# Exploring an antibody interface with a DeoR family regulator

The target is a DeoR family transcriptional regulator from an unclassified Mesotoga, possibly just one domain of it: MPGLTPRQQQIVEFVMKNGSITNEQCRELTKVSKATATRDLADLVEKRVLDQKGKSKKTSYYTLVSHNES

The starting antibody Fv, numbered sequentially along each chain, is: VH: QVQLVQSGGEVKKPGASVKVSCKASGYTFTRHLISWVRQAPGQGLEWMGWIYPYVGLTKYAQKVQGRVSMTIDTHTSTANMELRSLRSDDTAVYYCAKGPLPSERSNGFDSMDVWGQGTTVTVSS VL: DVVMTQSPLSLPVTLGQPASISCRSSQSLVSKDGINLLSWFQQRPGQSPRRLIYKASNRDSGVPDRFSGSGSGTDFTLKISRVEAEDVGVYYCMQNLDLPLTFGGGTKVEIK

Every structure here, and every gain, loss or tie in binding, is a computed estimate rather than a measurement.

## Heavy CDR-H2 and its neighboring loops

What happens on changing heavy tyrosine 54 to isoleucine and heavy glycine 108 to serine?

Result: The pair is predicted to diminish binding greatly. In the starting design, heavy Tyr54 rests against target Pro2, Arg48 and Val49 and hydrogen-bonds to the Lys47 backbone, while heavy Gly108 bonds backbone to backbone with target Met16. The mutant cannot be placed reliably, so either edit could be responsible.

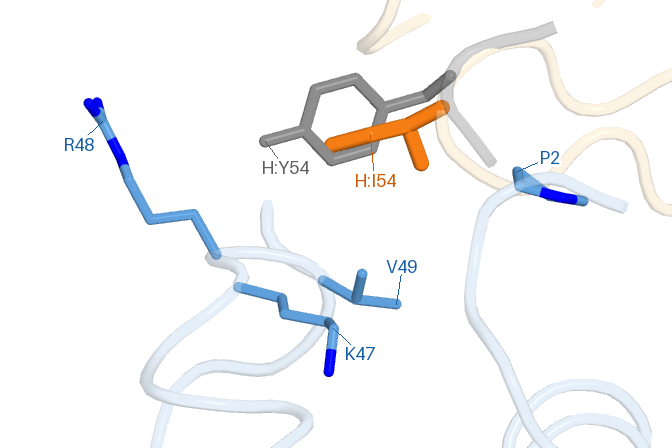
Heavy tyrosine 54 to isoleucine beside target Pro2, Lys47, Arg48 and Val49, with the old side chain gray, the new one orange and the target blue. Throughout, dashed lines are the polar contacts of just the one model drawn; only those that persist from model to model count as bonds in the text.

What about heavy leucine 57 to isoleucine with light aspartate 33 to asparagine?

Result: This mutant is predicted to boost binding and becomes the current lead. Heavy Ile57 keeps leucine's contacts with target Gln9 and Val12 and adds Glu13, perhaps because its branching fits this helix better. Light 33 makes no lasting contact in either form. The gain comes even though light Asp98 loses its salt bridge to target Lys17.

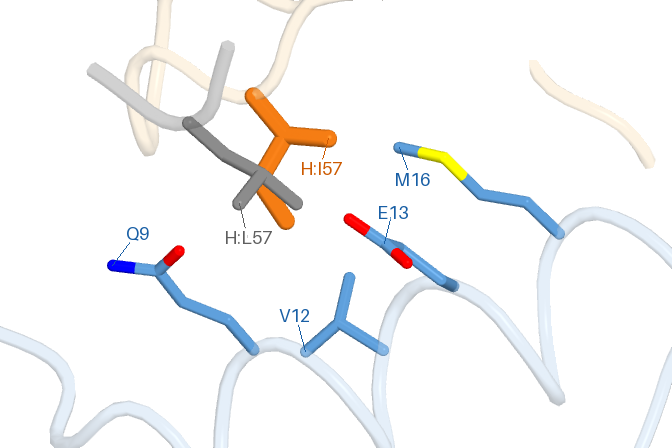
Heavy leucine 57 to isoleucine beside target Gln9, Val12, Glu13 and Met16.

How does the lead respond to heavy leucine 101 to lysine and heavy phenylalanine 109 to leucine, both in CDR-H3?

Result: These edits are predicted to diminish binding. Heavy Leu101 lies against target Leu64, whereas lysine only grazes Glu69. Heavy 109 still meets target Lys17, but the binder shifts and heavy Trp50 leaves target Met16.

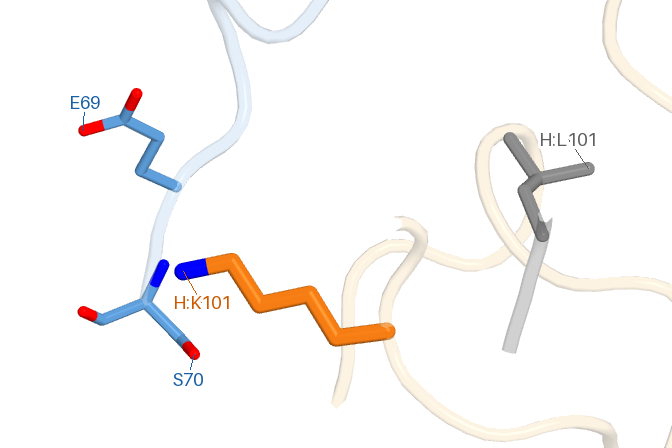
Heavy leucine 101 to lysine near target Glu69 and Ser70, with the old binder laid onto the new pose.

What follows from heavy proline 53 to isoleucine and heavy tyrosine 54 to asparagine?

Result: The models predict diminished binding. Heavy 53 loses only a faint touch on target Met1. Heavy Asn54 just brushes Met1, giving up all of tyrosine's contacts, and the pose moves. A small amide probably cannot cover the same surface as the ring.

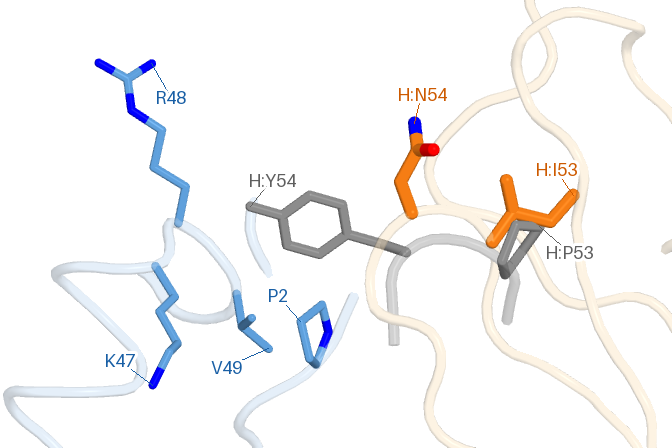
Heavy tyrosine 54 to asparagine and proline 53 to isoleucine near target Pro2, Lys47, Arg48 and Val49.

## CDR-H1, CDR-L1 and the loops between

What comes of heavy arginine 31 to phenylalanine, light serine 31 to asparagine and light lysine 32 to leucine?

Result: Together they are predicted to boost binding, giving a new lead. Heavy Arg31 bonds to the backbone of target Arg48 but brings like charges together; phenylalanine simply lies against target His67. Light Asn31 gains a hydrogen bond to the target Lys17 backbone. Light Leu32 still bonds with target Asn18 and adds packing against it and Phe14, a natural partner for a nonpolar side chain. The pose also shifts, and no edit can be credited alone.

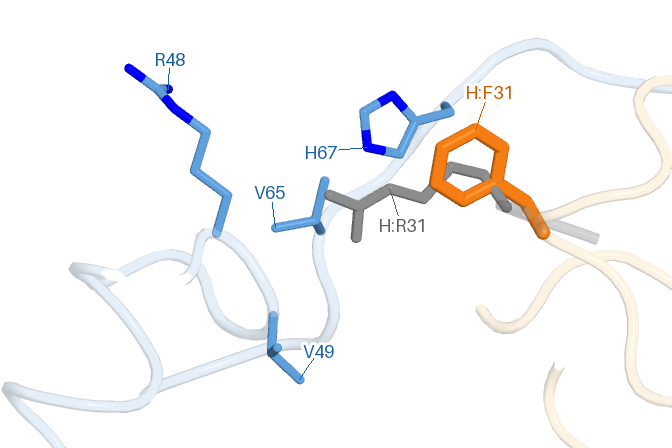
Heavy arginine 31 to phenylalanine beside target Arg48, Val49, Val65 and His67.

Now what of heavy phenylalanine 31 to asparagine, tyrosine 52 to methionine and leucine 101 to asparagine?

Result: Predicted binding diminishes sharply. Heavy Asn31 keeps target His67 and adds Ser66, while heavy 101 loses its light touch on the target's tail. Heavy Tyr52 covers target Met16, but methionine turns to Val12 instead, which may be the main cost.

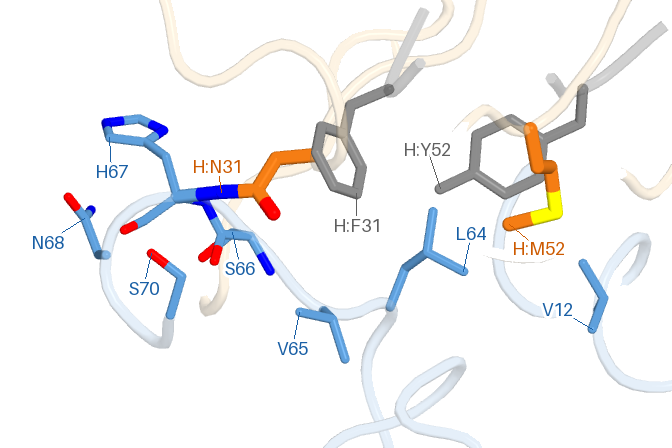
Heavy phenylalanine 31 to asparagine and tyrosine 52 to methionine near target Val12 and the stretch from Leu64 to Ser70.

## CDR-H3 and the surrounding contacts

How does heavy leucine 101 to lysine fare alongside heavy proline 102 to leucine?

Result: The combination is predicted to boost binding and takes over as lead. Where heavy Leu101 only skims the target's tail, lysine lies along His67 and hydrogen-bonds to its backbone. Heavy Leu102 keeps proline's contact with target Leu64. Lysine also appears in the third mutant, so its value seems to depend on the surrounding residues and pose.

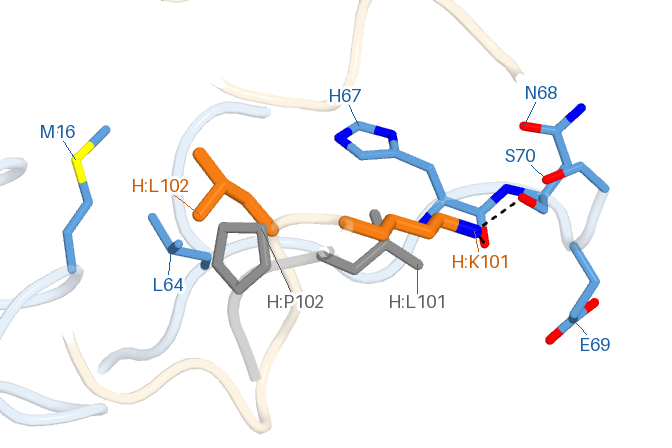
Heavy leucine 101 to lysine and proline 102 to leucine near target Met16, Leu64 and His67 to Ser70.

What if heavy leucine 33 goes to asparagine, heavy valine 55 to isoleucine and light aspartate 98 to phenylalanine?

Result: This set is predicted to diminish binding. Heavy Asn33 retains little of leucine's contact with target Met16, and heavy Ile55 trades target Leu4 for Pro2. Light Phe98 cannot form the salt bridge to target Lys17, which aspartate makes again in the current lead. Heavy Gly108 and Phe109 also let go of target Met16.

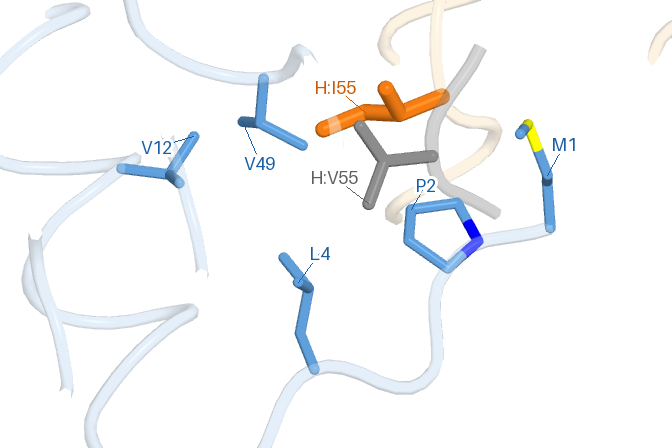
Heavy valine 55 to isoleucine beside target Met1, Pro2, Leu4, Val12 and Val49.

What is the effect of heavy tyrosine 52 to proline with heavy phenylalanine 109 to histidine?

Result: Binding is predicted to diminish steeply. Both original rings touch target Met16, and heavy Phe109 also spans target Glu13 and Lys17. No dependable pose emerges, possibly because Met16 loses aromatic cover or because proline distorts the loop.

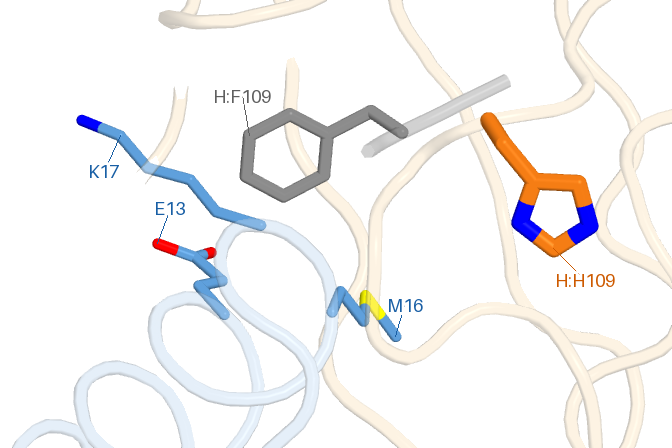
Heavy phenylalanine 109 to histidine beside target Glu13, Met16 and Lys17, with the mutant laid onto the earlier pose.

And heavy phenylalanine 31 to leucine with heavy serine 103 to proline?

Result: The prediction is diminished binding. Heavy Leu31 still meets target His67, and heavy Pro103 presses on target Leu64, Val65 and Ser66, which serine only brushes. Heavy Glu104, however, stops packing against target Thr63, so proline may constrain the loop unhelpfully.

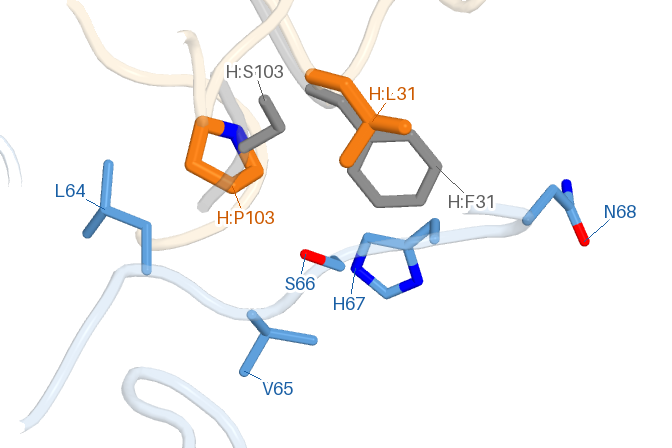
Heavy serine 103 to proline and phenylalanine 31 to leucine beside target Leu64 to Asn68.

Where do heavy threonine 58 to isoleucine, heavy glutamate 104 to leucine and light leucine 37 to glutamate take the design?

Result: They are predicted to diminish binding by a wide margin. Heavy 58 loses its backbone hydrogen bond to target Gln9. Heavy Leu104 touches target Thr63 and Ser66 but drops the backbone pairing with Leu64. Light Glu37 forms no salt bridge with target Lys17, which leucine grazes. Heavy Gly108 and light Asn31 also lose bonds to the target backbone, suggesting that several loops are disturbed.

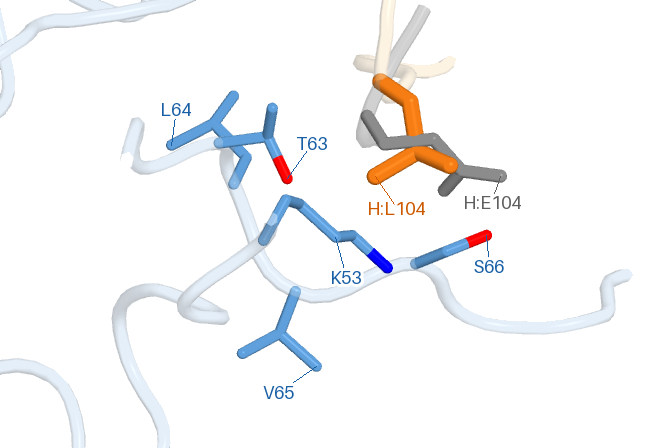
Heavy glutamate 104 to leucine near target Lys53 and Thr63 to Ser66.

## Heavy 103, the light chain and nearby positions

What do heavy serine 103 to aspartate and light leucine 99 to isoleucine do?

Result: Predicted binding is essentially unchanged, and the lead stays. Heavy Asp103 skims target Leu64 to Ser66 just as serine does, and light Ile99 preserves the contact with target Glu13.

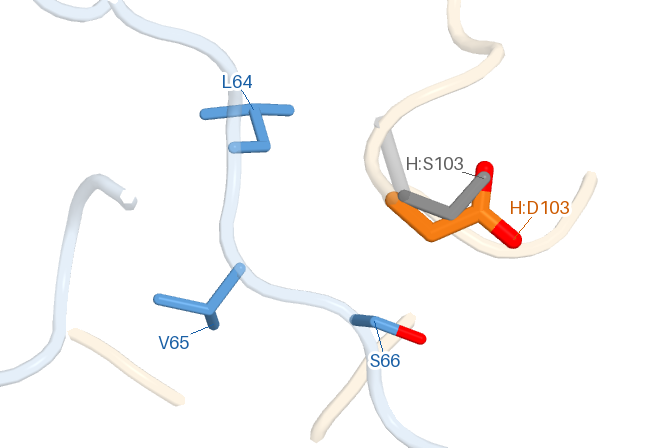
Heavy serine 103 to aspartate beside target Leu64, Val65 and Ser66.

How about heavy serine 103 to alanine with light aspartate 98 to arginine?

Result: This mutant is predicted to diminish binding. Heavy Ala103 loses only faint contacts. Light Arg98 replaces the salt bridge to target Lys17 with a nearby positive charge, making repulsion the likelier cause. Heavy Gly108 also loses its backbone bond to that lysine.

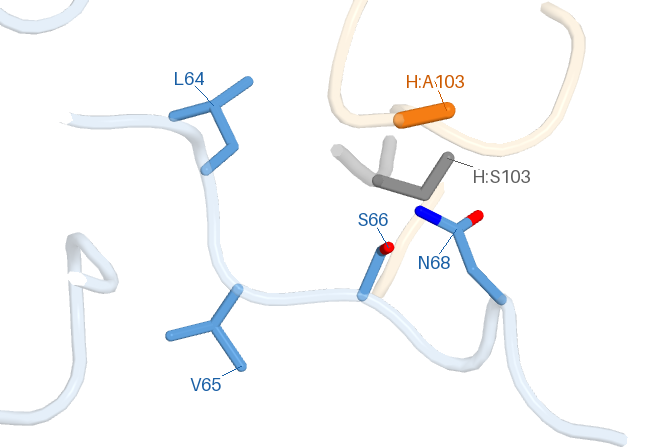
Heavy serine 103 to alanine near target Leu64, Val65, Ser66 and Asn68.

What happens with heavy phenylalanine 31 to arginine and heavy serine 103 to threonine?

Result: Binding is predicted to hold about level, so the lead is kept. Heavy Arg31 exchanges the ring's contact with target His67 for a salt bridge to Glu69, and heavy Thr103 remains peripheral. Phenylalanine therefore seems dispensable in this setting.

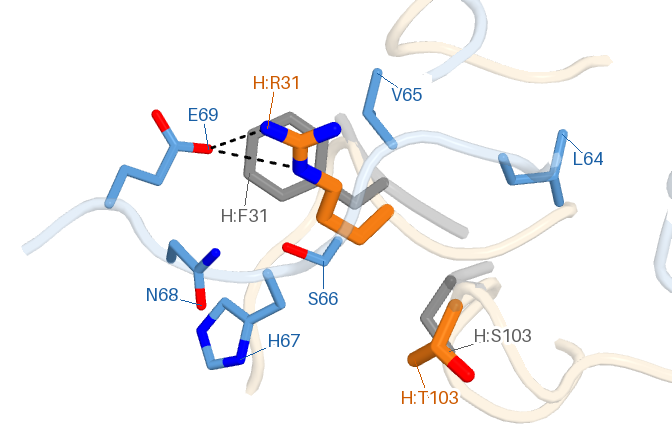
Heavy phenylalanine 31 to arginine and serine 103 to threonine beside target Leu64 to Glu69.

What results from heavy tyrosine 52 to valine and light leucine 32 to serine?

Result: The pair is predicted to diminish binding severely. Heavy Val52 hardly reaches target Met16. Light Ser32 loses target Phe14 and the hydrogen bond with Asn18. Both replacements are probably too short to cover their patches.

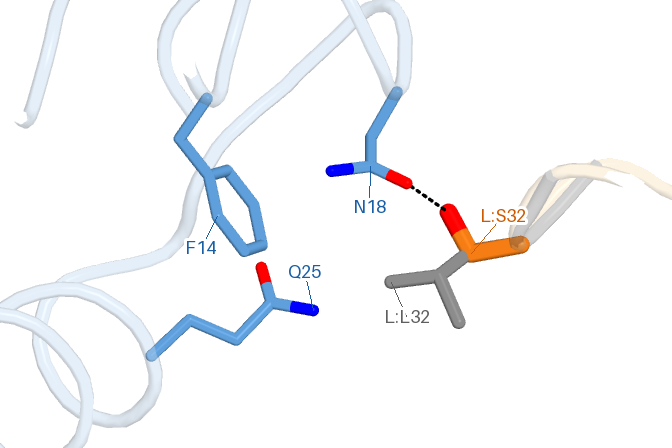
Light leucine 32 to serine beside target Phe14, Asn18 and Gln25.

## What this target wants from a binder

The best design is the seventh mutant, predicted to bind far better than the start, with a confidently modelled interface. It carries heavy Phe31, Ile57, Lys101 and Leu102, and light Asn31, Leu32 and Asn33.

Its sequence is: VH: QVQLVQSGGEVKKPGASVKVSCKASGYTFTFHLISWVRQAPGQGLEWMGWIYPYVGITKYAQKVQGRVSMTIDTHTSTANMELRSLRSDDTAVYYCAKGPKLSERSNGFDSMDVWGQGTTVTVSS VL: DVVMTQSPLSLPVTLGQPASISCRSSQSLVNLNGINLLSWFQQRPGQSPRRLIYKASNRDSGVPDRFSGSGSGTDFTLKISRVEAEDVGVYYCMQNLDLPLTFGGGTKVEIK

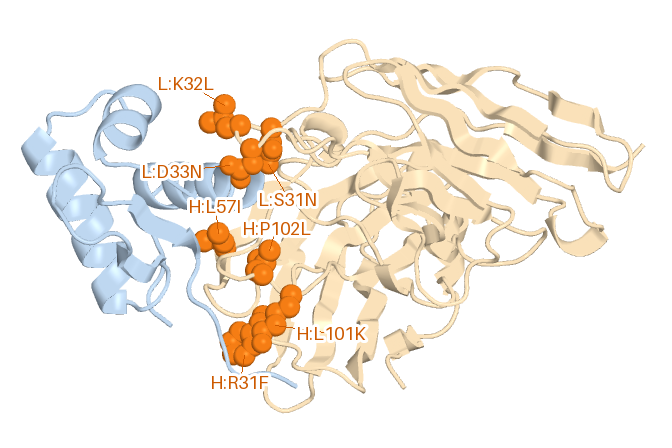
The final complex, with the target pale blue, the binder pale orange and the side chains that differ from the start as orange spheres.

Since every mutant combines edits, lessons about single positions are inferences. The predictions favor enclosing target Met16 with aromatic and nonpolar side chains at heavy 33, 50, 52 and 109. Every mutant replacing heavy Tyr52 fares much worse. They also favor heavy Tyr54 beside target Arg48, heavy Ile57 against target Leu4 and Gln9, and light Leu32 against target Phe14.

Charges pair up in the favored model, heavy Lys59 with target Glu13 and light Asp98 with target Lys17. Along the target's last strand and tail, heavy Leu102 meets Leu64 and heavy Lys101 reaches His67. Heavy 31 accepts phenylalanine or arginine, and heavy 103 accepts small polar residues.

The predictions argue against shrinking the rings at heavy 52 and 54, putting proline at heavy 103, placing a positive charge at light 98, and disturbing the backbone hydrogen bonds of heavy Thr58, Glu104 and Gly108.